The binder covers a mostly loop-built surface of the tRNA threonylcarbamoyladenosine biosynthesis protein TsaE, where aromatic side chains sit among polar and basic ones. It is a 64-residue minibinder that lays two helices across this patch.

Target sequence: MQQDKGGLTVDKSHSEAQFQLTSSGPEDTQRLAAWLADKAEPGTVIGLDGDLGAGKTAFSQGFAKQLGVSGVVNSPTFTIIKEYAGRLPLYHMDVYRLSLDEADELGLDEYFYGDGVCIVEWSRLITELLPEQYLHIHMETIDEFHRTITLTSVGEPYGSWCRELTEKWGK

Starting binder: SREEAEEQLKRVERQGRFLRRLFDILAESGSGSEARELMKMIEEQLDILRDSAYTLEDIIRAMQ

Modelled complex:
């Protein structure tokens, strides 16, 4: 079993697509999040990884706002999973402190295959529990004002989302 | 020691759960600039506690 070290490793699968942008502030990050929220359907699963301060909160807040969540979304570290009501249920998760057995006991499949959208922070820690199709987002700090946001599709429809972003966002 | 880090982690978790509950109560019942300001202050403390929890977890795992 090979480890996926960094998104730039060549994957021989033709189903994987990537989209990358440089965000110059929270508004850029939130615009991308809003676009993705408009695409979200029941069963959408987004892995959201990156260093602290890389913009995960801005992404989650922009996503939740566009999904119609009325209130302030905040880190689910101490609740593990936080549920919000929007156009679809939003399940915001932080799995940093969970073992695979603990994550399995929470019934995450119920959320992943359910009626809403999941945002899973630190999703790389539970890759084998994720559905076969999901969108992975990695956020990396470039400098004080800039972040790189890299979307990597695992299966469809996320591949088509990445291709559409490449055509639309870059123009 | 590992036992000391585990005890600290439990304290951080208790504080985080308390502050998160307070945040949620304010988000559901409060309105106006004072409530938003309090929620922001709590959010900042939650960020500090999260960083501490991650650090303590890393220390505990490294002592295996």
């Amino acid at each position: 079993m090979q480890q996926d070290k960094g998104g730039l490793t060549v994957d021989k699968s033709h189903s994987e697509a990537q989209f990358q942008l440089t965000s110059s502030g929270p508004e850029d990050t939130q615009r991308l999040a809003a676009w993705l929220a408009d695409k979200a359907e029941p069963g959408t699963v987004i892995g959201l990884d990156g260093d602290l301060g890389a913009g995960k909160t801005a992404f989650s807040q922009g996503f939740a706002k566009q999904l119609g969540v009325s209130g302030v979304v905040n880190s689910p570290t101490f609740t593990i999973i936080k549920e919000y009501a929007g156009r679809l249920p939003l399940y915001h998760m932080d799995v940093y402190r969970l073992s695979l057995d603990e994550a399995d006991e929470l019934g995450l499949d119920e959320y992943f295959y359910g009626d809403g959208v999941c945002i899973v922070e630190w999703s790389r820690l539970i890759t084998e529990l994720l559905p076969e199709q999901y969108l992975h987002i990695h956020m990396e700090t470039i400098d004080e004002f800039h972040r790189t946001i890299t979307l990597t599709s695992v299966g469809e429809p996320y591949g088509s989302w990445c291709r559409e972003l490449t055509e639309k966002w870059g123009k | 020691s590992r036992e000391e880090a585990e005890e600290q982690l439990k304290r951080v978790e208790r504080q985080g759960r308390f502050l998160r509950r307070l945040f949620d109560i304010l988000a559901e019942s409060g309105s106006g600039s004072e409530a938003r300001e309090l929620m922001k202050m709590i959010e900042e403390q939650l960020d500090i506690l999260r960083d501490s929890a991650y650090t303590l977890e890393d220390i505990i795992r490294a002592m295996q």

All structures and binding effects here are computed, and none has been measured. Mutations are always in the binder.

## Mutant 1: R17Y + E57S

For this binder, R17Y + E57S is predicted to hinder binding. R17 on helix 1 rests against target F78, and E57 on helix 2 against target Y96 and R97. Serine may give up some of that packing, but the mutant cannot be placed reliably, so the start is kept.

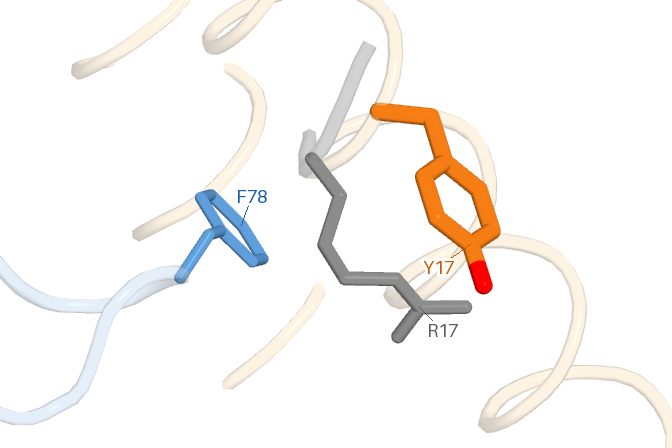
R17Y overlaid on the starting pose near target F78, with the old side chain gray, the new one orange and the target blue. In every panel, a dashed line is a polar contact in that particular model; only those that persist from model to model count as bonds in the text.

## Mutant 2: R20L + L49M

Against the start, R20L + L49M loses on predicted affinity. R20 on helix 1 hydrogen-bonds to target Y84 and the S75 backbone, though it sits close to the target's positive K82. L49 on helix 2 touches target F78. Leucine removes the like charge but cannot make those hydrogen bonds, a possible cost. The new contacts are uncertain.

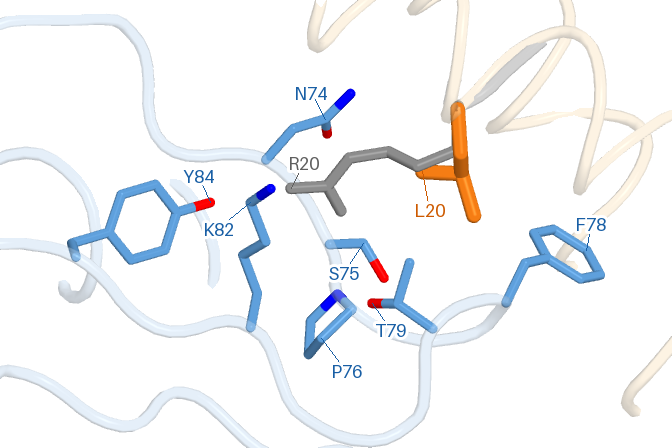
R20L overlaid on the starting pose near target S75, K82 and Y84.

## Mutant 3: R17W + R50V

Modelled binding by R17W + R50V trails that of the start. R17 meets target F78, while R50 on helix 2 lies along target L52 and T77. Valine is shorter and less comfortable in a helix, but without a dependable pose or a single mutant, neither change can take the blame.

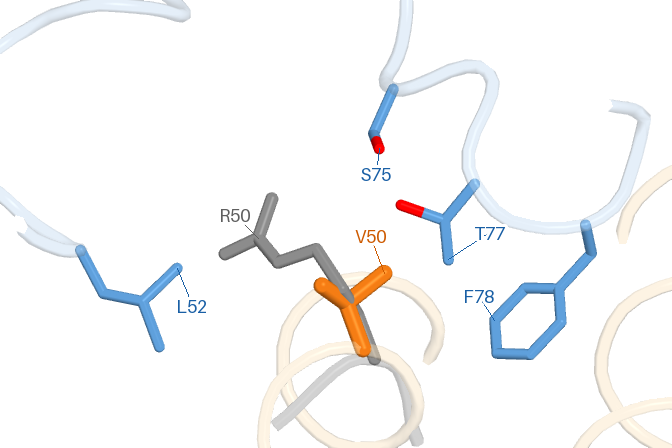
R50V overlaid on the starting pose near target L52 and T77.

## Mutant 4: A53R + Y54F

The computed effect of A53R + Y54F on binding is detrimental. On helix 2, A53 touches target F78, while Y54 contacts target L52, Y96 and W122 and hydrogen-bonds to D94 and W122. Phenylalanine lacks the hydroxyl, and arginine brings positive charge near target R97. Either could matter, though the mutant's placement is unresolved.

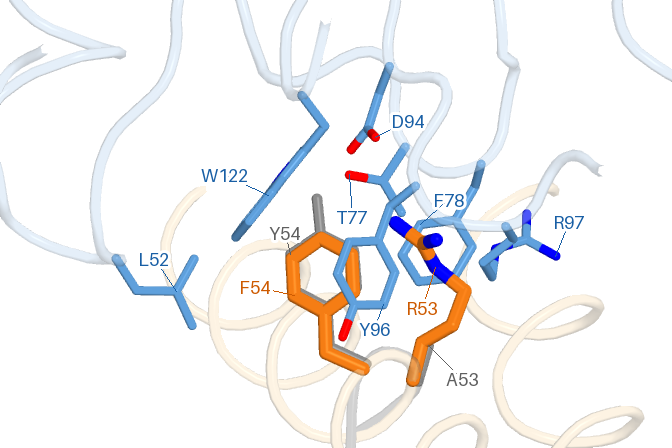
A53R and Y54F overlaid on the starting pose near target F78, D94, R97 and W122.

## Mutant 5: R50S + Y54I

It seems from the prediction that R50S + Y54I, placed in the start, is unfavorable to binding. Both original side chains cover target L52, and shortening them plausibly uncovers it while removing the tyrosine's hydrogen bonds. No trustworthy pose confirms this.

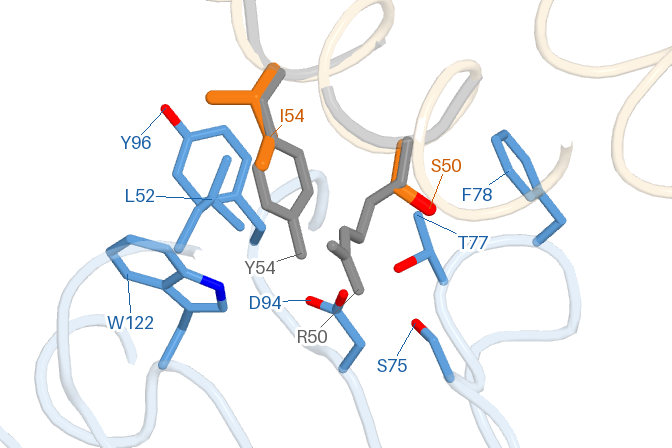
R50S and Y54I overlaid on the starting pose near target L52, T77 and W122.

## Mutant 6: R17A + E43H

R17A + E43H is one to drop, as it is expected to bind worse than the start. Alanine probably forfeits R17's contact with target F78. E43 on helix 2 only grazes target Q61 and N74, and where the histidine would settle is unclear.

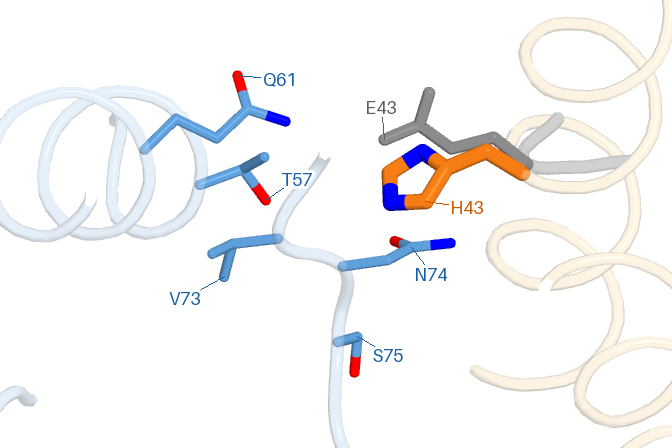
E43H overlaid on the starting pose near target Q61 and N74.

## Mutant 7: E57R + D58N

For this binder, E57R + D58N hinders modelled binding. E57 leans on target Y96 and R97, and its helix 2 neighbor D58 hydrogen-bonds to Y96. No firm pose emerges, but trading two acids for an amide and a base may suit the target's R97 poorly.

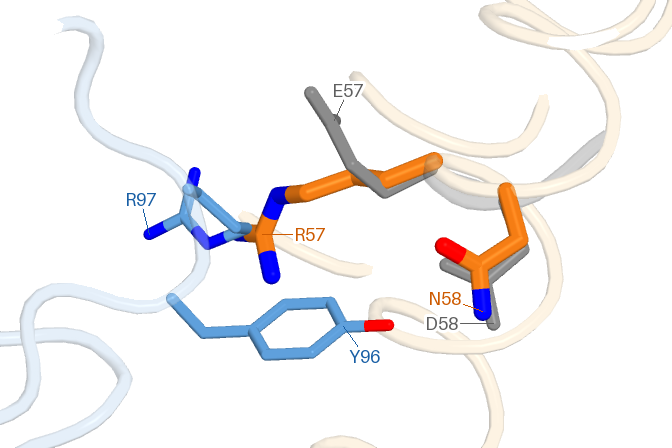
E57R and D58N overlaid on the starting pose near target Y96 and R97.

## Mutant 8: G16V + F23R

Against the start, G16V + F23R loses on computed affinity. On helix 1, G16 brushes target F78, and F23 covers target V72 and N74. Valine might crowd the target's ring, and arginine replaces a flat hydrophobic face with a charge. Both are guesses, since the new arrangement is uncertain.

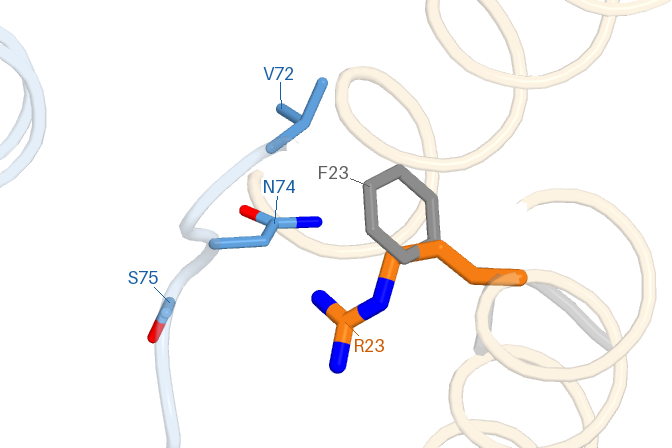
F23R overlaid on the starting pose near target V72 and N74.

## Mutant 9: M39L + L46A

Predicted binding by M39L + L46A falls behind that of the start. On helix 2, M39 contacts target V72 and L46 contacts target F78. Alanine may leave a gap beside that ring, although the mutant has no well-defined pose to inspect.

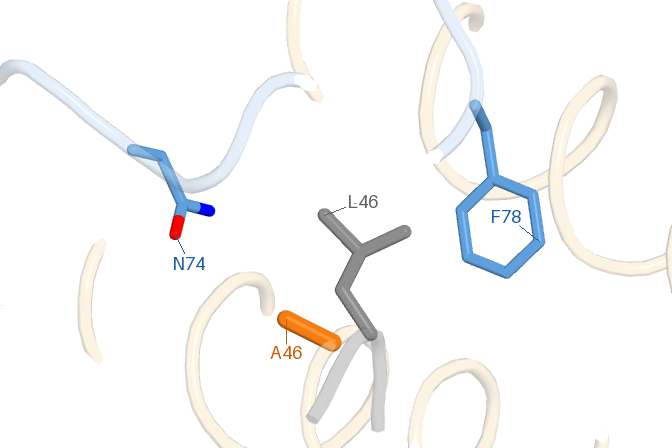
L46A overlaid on the starting pose near target N74 and F78.

## Mutant 10: V12F + Y54M

The effect of V12F + Y54M on binding is predicted to be detrimental. V12 on helix 1 already reaches target F78, so phenylalanine may be too bulky. Methionine cannot reproduce Y54's ring or hydroxyl. The replacements' contacts remain undetermined.

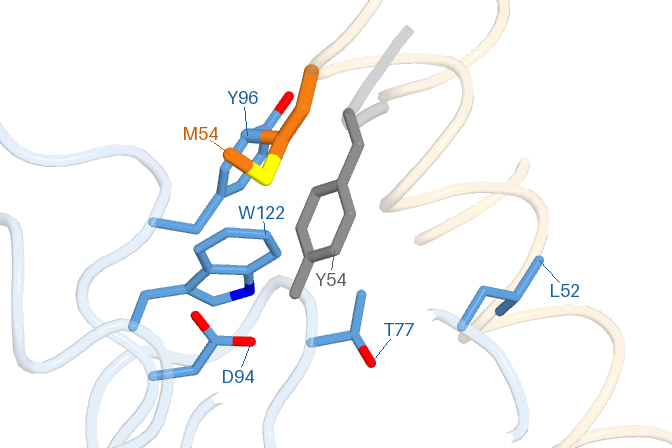
Y54M near target L52, D94, Y96 and W122.

## Mutant 11: E13W + L49I

E13W + L49I, placed in the start, seems unfavorable to modelled binding. E13 on helix 1 forms a salt bridge with target R97, which tryptophan cannot do. Isoleucine also changes the shape that position 49 offers target F78. The mutant is not convincingly placed, and the start remains the best design so far.

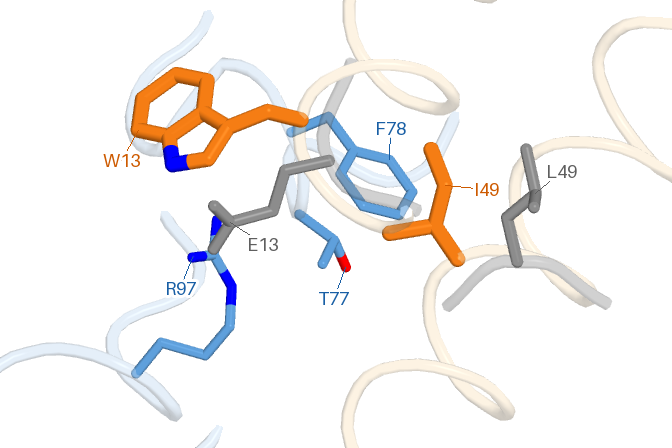
E13W and L49I overlaid on the starting pose near target F78 and R97.

## Mutant 12: R20E + E57S

R20E + E57S is a keeper, predicted to bind better than the start. In place of R20's bonds to target S75 and Y84, E20 hydrogen-bonds to the target backbone at T77, F78 and T79 and to the T79 side chain, while nestling against P76 and F78. A carboxylate suits backbone NH groups, and the like-charge pairing with target K82 is gone.

S57 only skims target R97. Elsewhere, E13 gains contact with target F78, E43 hydrogen-bonds to target N74, and R50 to the target's S75 backbone. E20 looks the likelier contributor, and the leucine in mutant 2 could not make its bonds, but neither mutation is tested alone. Both carry forward.

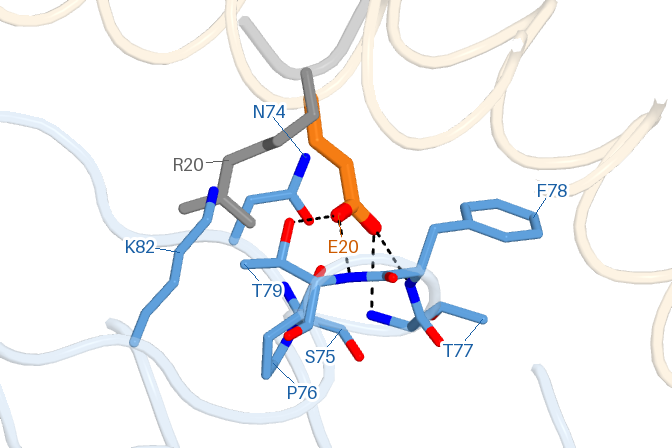
R20E near target P76, T77, F78, T79 and K82.

## Mutant 13: R17Y + A53M

For this binder, R17Y + A53M is predicted to hinder binding severely compared with mutant 12. R17 and A53 touch target F78 from different helices. With no credible pose for the mutant, the contacts do not explain so large a loss. Mutant 12 stays.

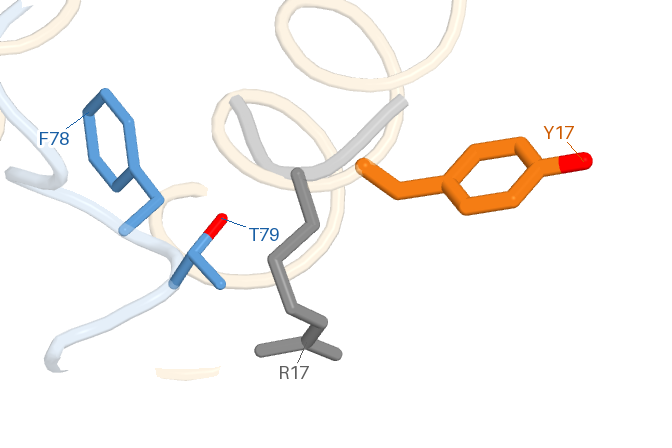
R17Y overlaid on the earlier design's pose near target F78 and T79.

## Mutant 14: D51E + A53M

Against mutant 12, D51E + A53M wins on predicted affinity. Where A53 reaches only target F78, M53 spans target T77, F78, Y96 and R97, so its flexible chain plausibly fills space between two loops. On the same helix, D51 has no lasting contact and E51 just reaches target L52.

R17 and E20 gain packing against target T79. Meanwhile, Y54 loses contact with target T77 and its hydrogen bond to W122, and D58 loses its bond to target Y96. Both mutations carry forward and share the credit.

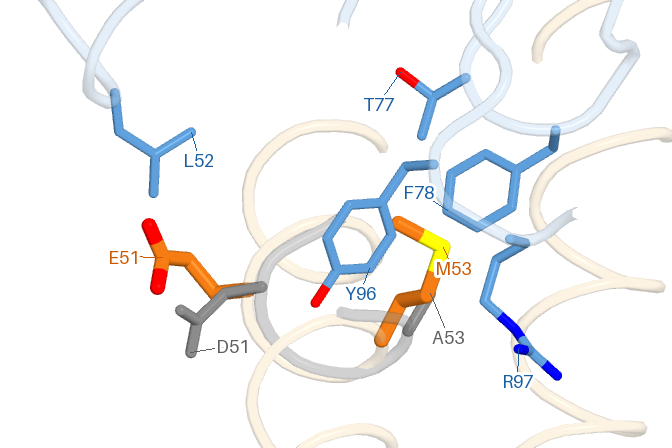
D51E and A53M near target L52, T77, F78, Y96 and R97.

## Mutant 15: R17Y + E28A

Computed binding by R17Y + E28A surpasses that of mutant 14. Y17 lies against target F78 and T79 just as R17 does, and binder R21 gains contact with T79. Position 28 on helix 1 has no persistent target contact either way.

R17Y also appears in losing mutants 1 and 13, and this design differs from mutant 13 only by D51E and E28A. The contacts do not explain that reversal, which warns against judging a mutation from one pairing. Both mutations carry forward.

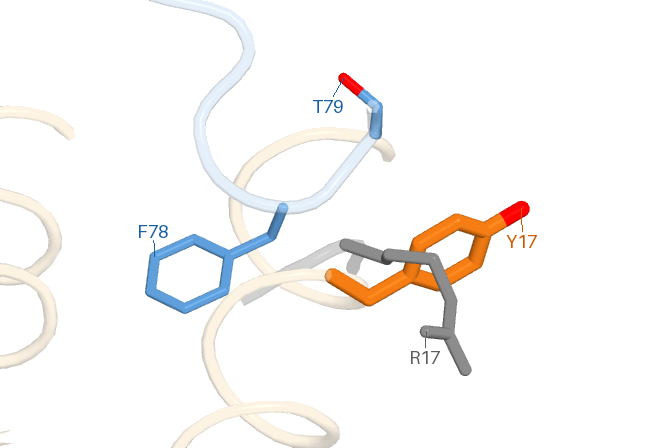
R17Y near target F78 and T79.

## Mutant 16: E20I + L49W

The modelled effect of E20I + L49W on binding is detrimental relative to mutant 15. The binder adopts a different pose, in which neither new residue keeps steady contact with the target. Isoleucine cannot make E20's hydrogen bonds to target T77, F78 and T79, and tryptophan may not fit where L49 meets F78. Neither is kept.

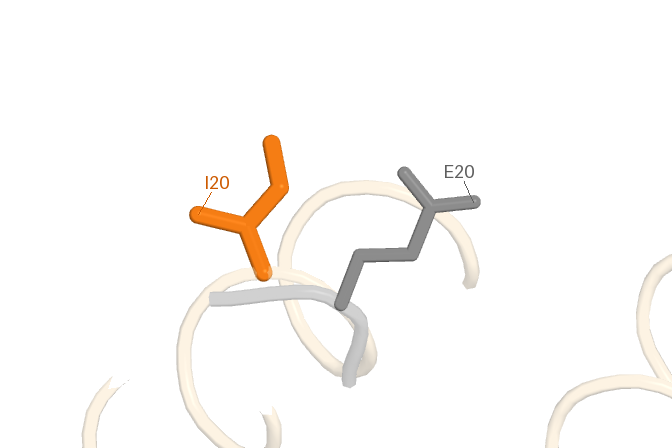
E20I, with the earlier binder laid onto the mutant's pose.

## The overall best design

Mutant 15 is the best overall, with far better predicted binding than the start and a confidently modelled interface. It carries R17Y + R20E + E28A + D51E + A53M + E57S.

Final binder: SREEAEEQLKRVERQGYFLERLFDILAASGSGSEARELMKMIEEQLDILRESMYTLSDIIRAMQ

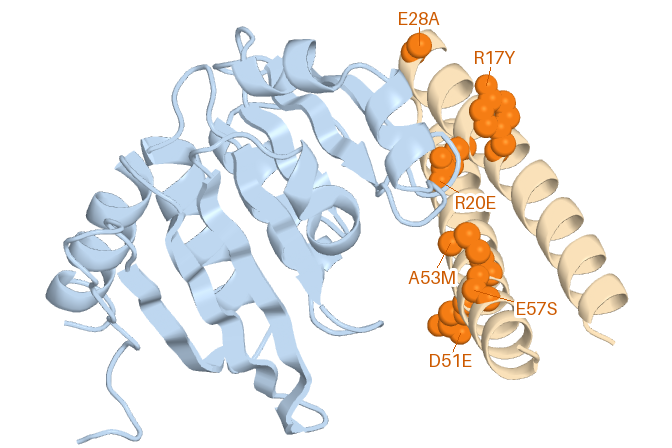
The final complex, with the target pale blue, the binder pale orange and side chains that differ from the start as orange spheres.

## What this target wants

The predictions favor surrounding target F78 from both helices, using aliphatic V12, L46 and L49, flexible M53 and aromatic Y17, though the last two depend on context. They also favor glutamate at binder position 20, accepting hydrogen bonds from the target's T77 to T79 loop.

Around that center, the favored design pairs acids with the target's bases, E13 with R97 and D24 with K82. Its aromatic F23 covers target V72 and N74, and Y54 covers target L52, Y96 and W122. Long polar side chains add hydrogen bonds, from E43 to target N74 and from R50 to target S75 and T77.

The predictions disfavor mutants with a hydrophobic residue at binder position 20, shorter side chains at 46 or 50, replacements for E13, F23, L49 or Y54, or arginine at 53 or 57, near target R97. Every mutation comes with a partner, so each of these single-position lessons is an inference.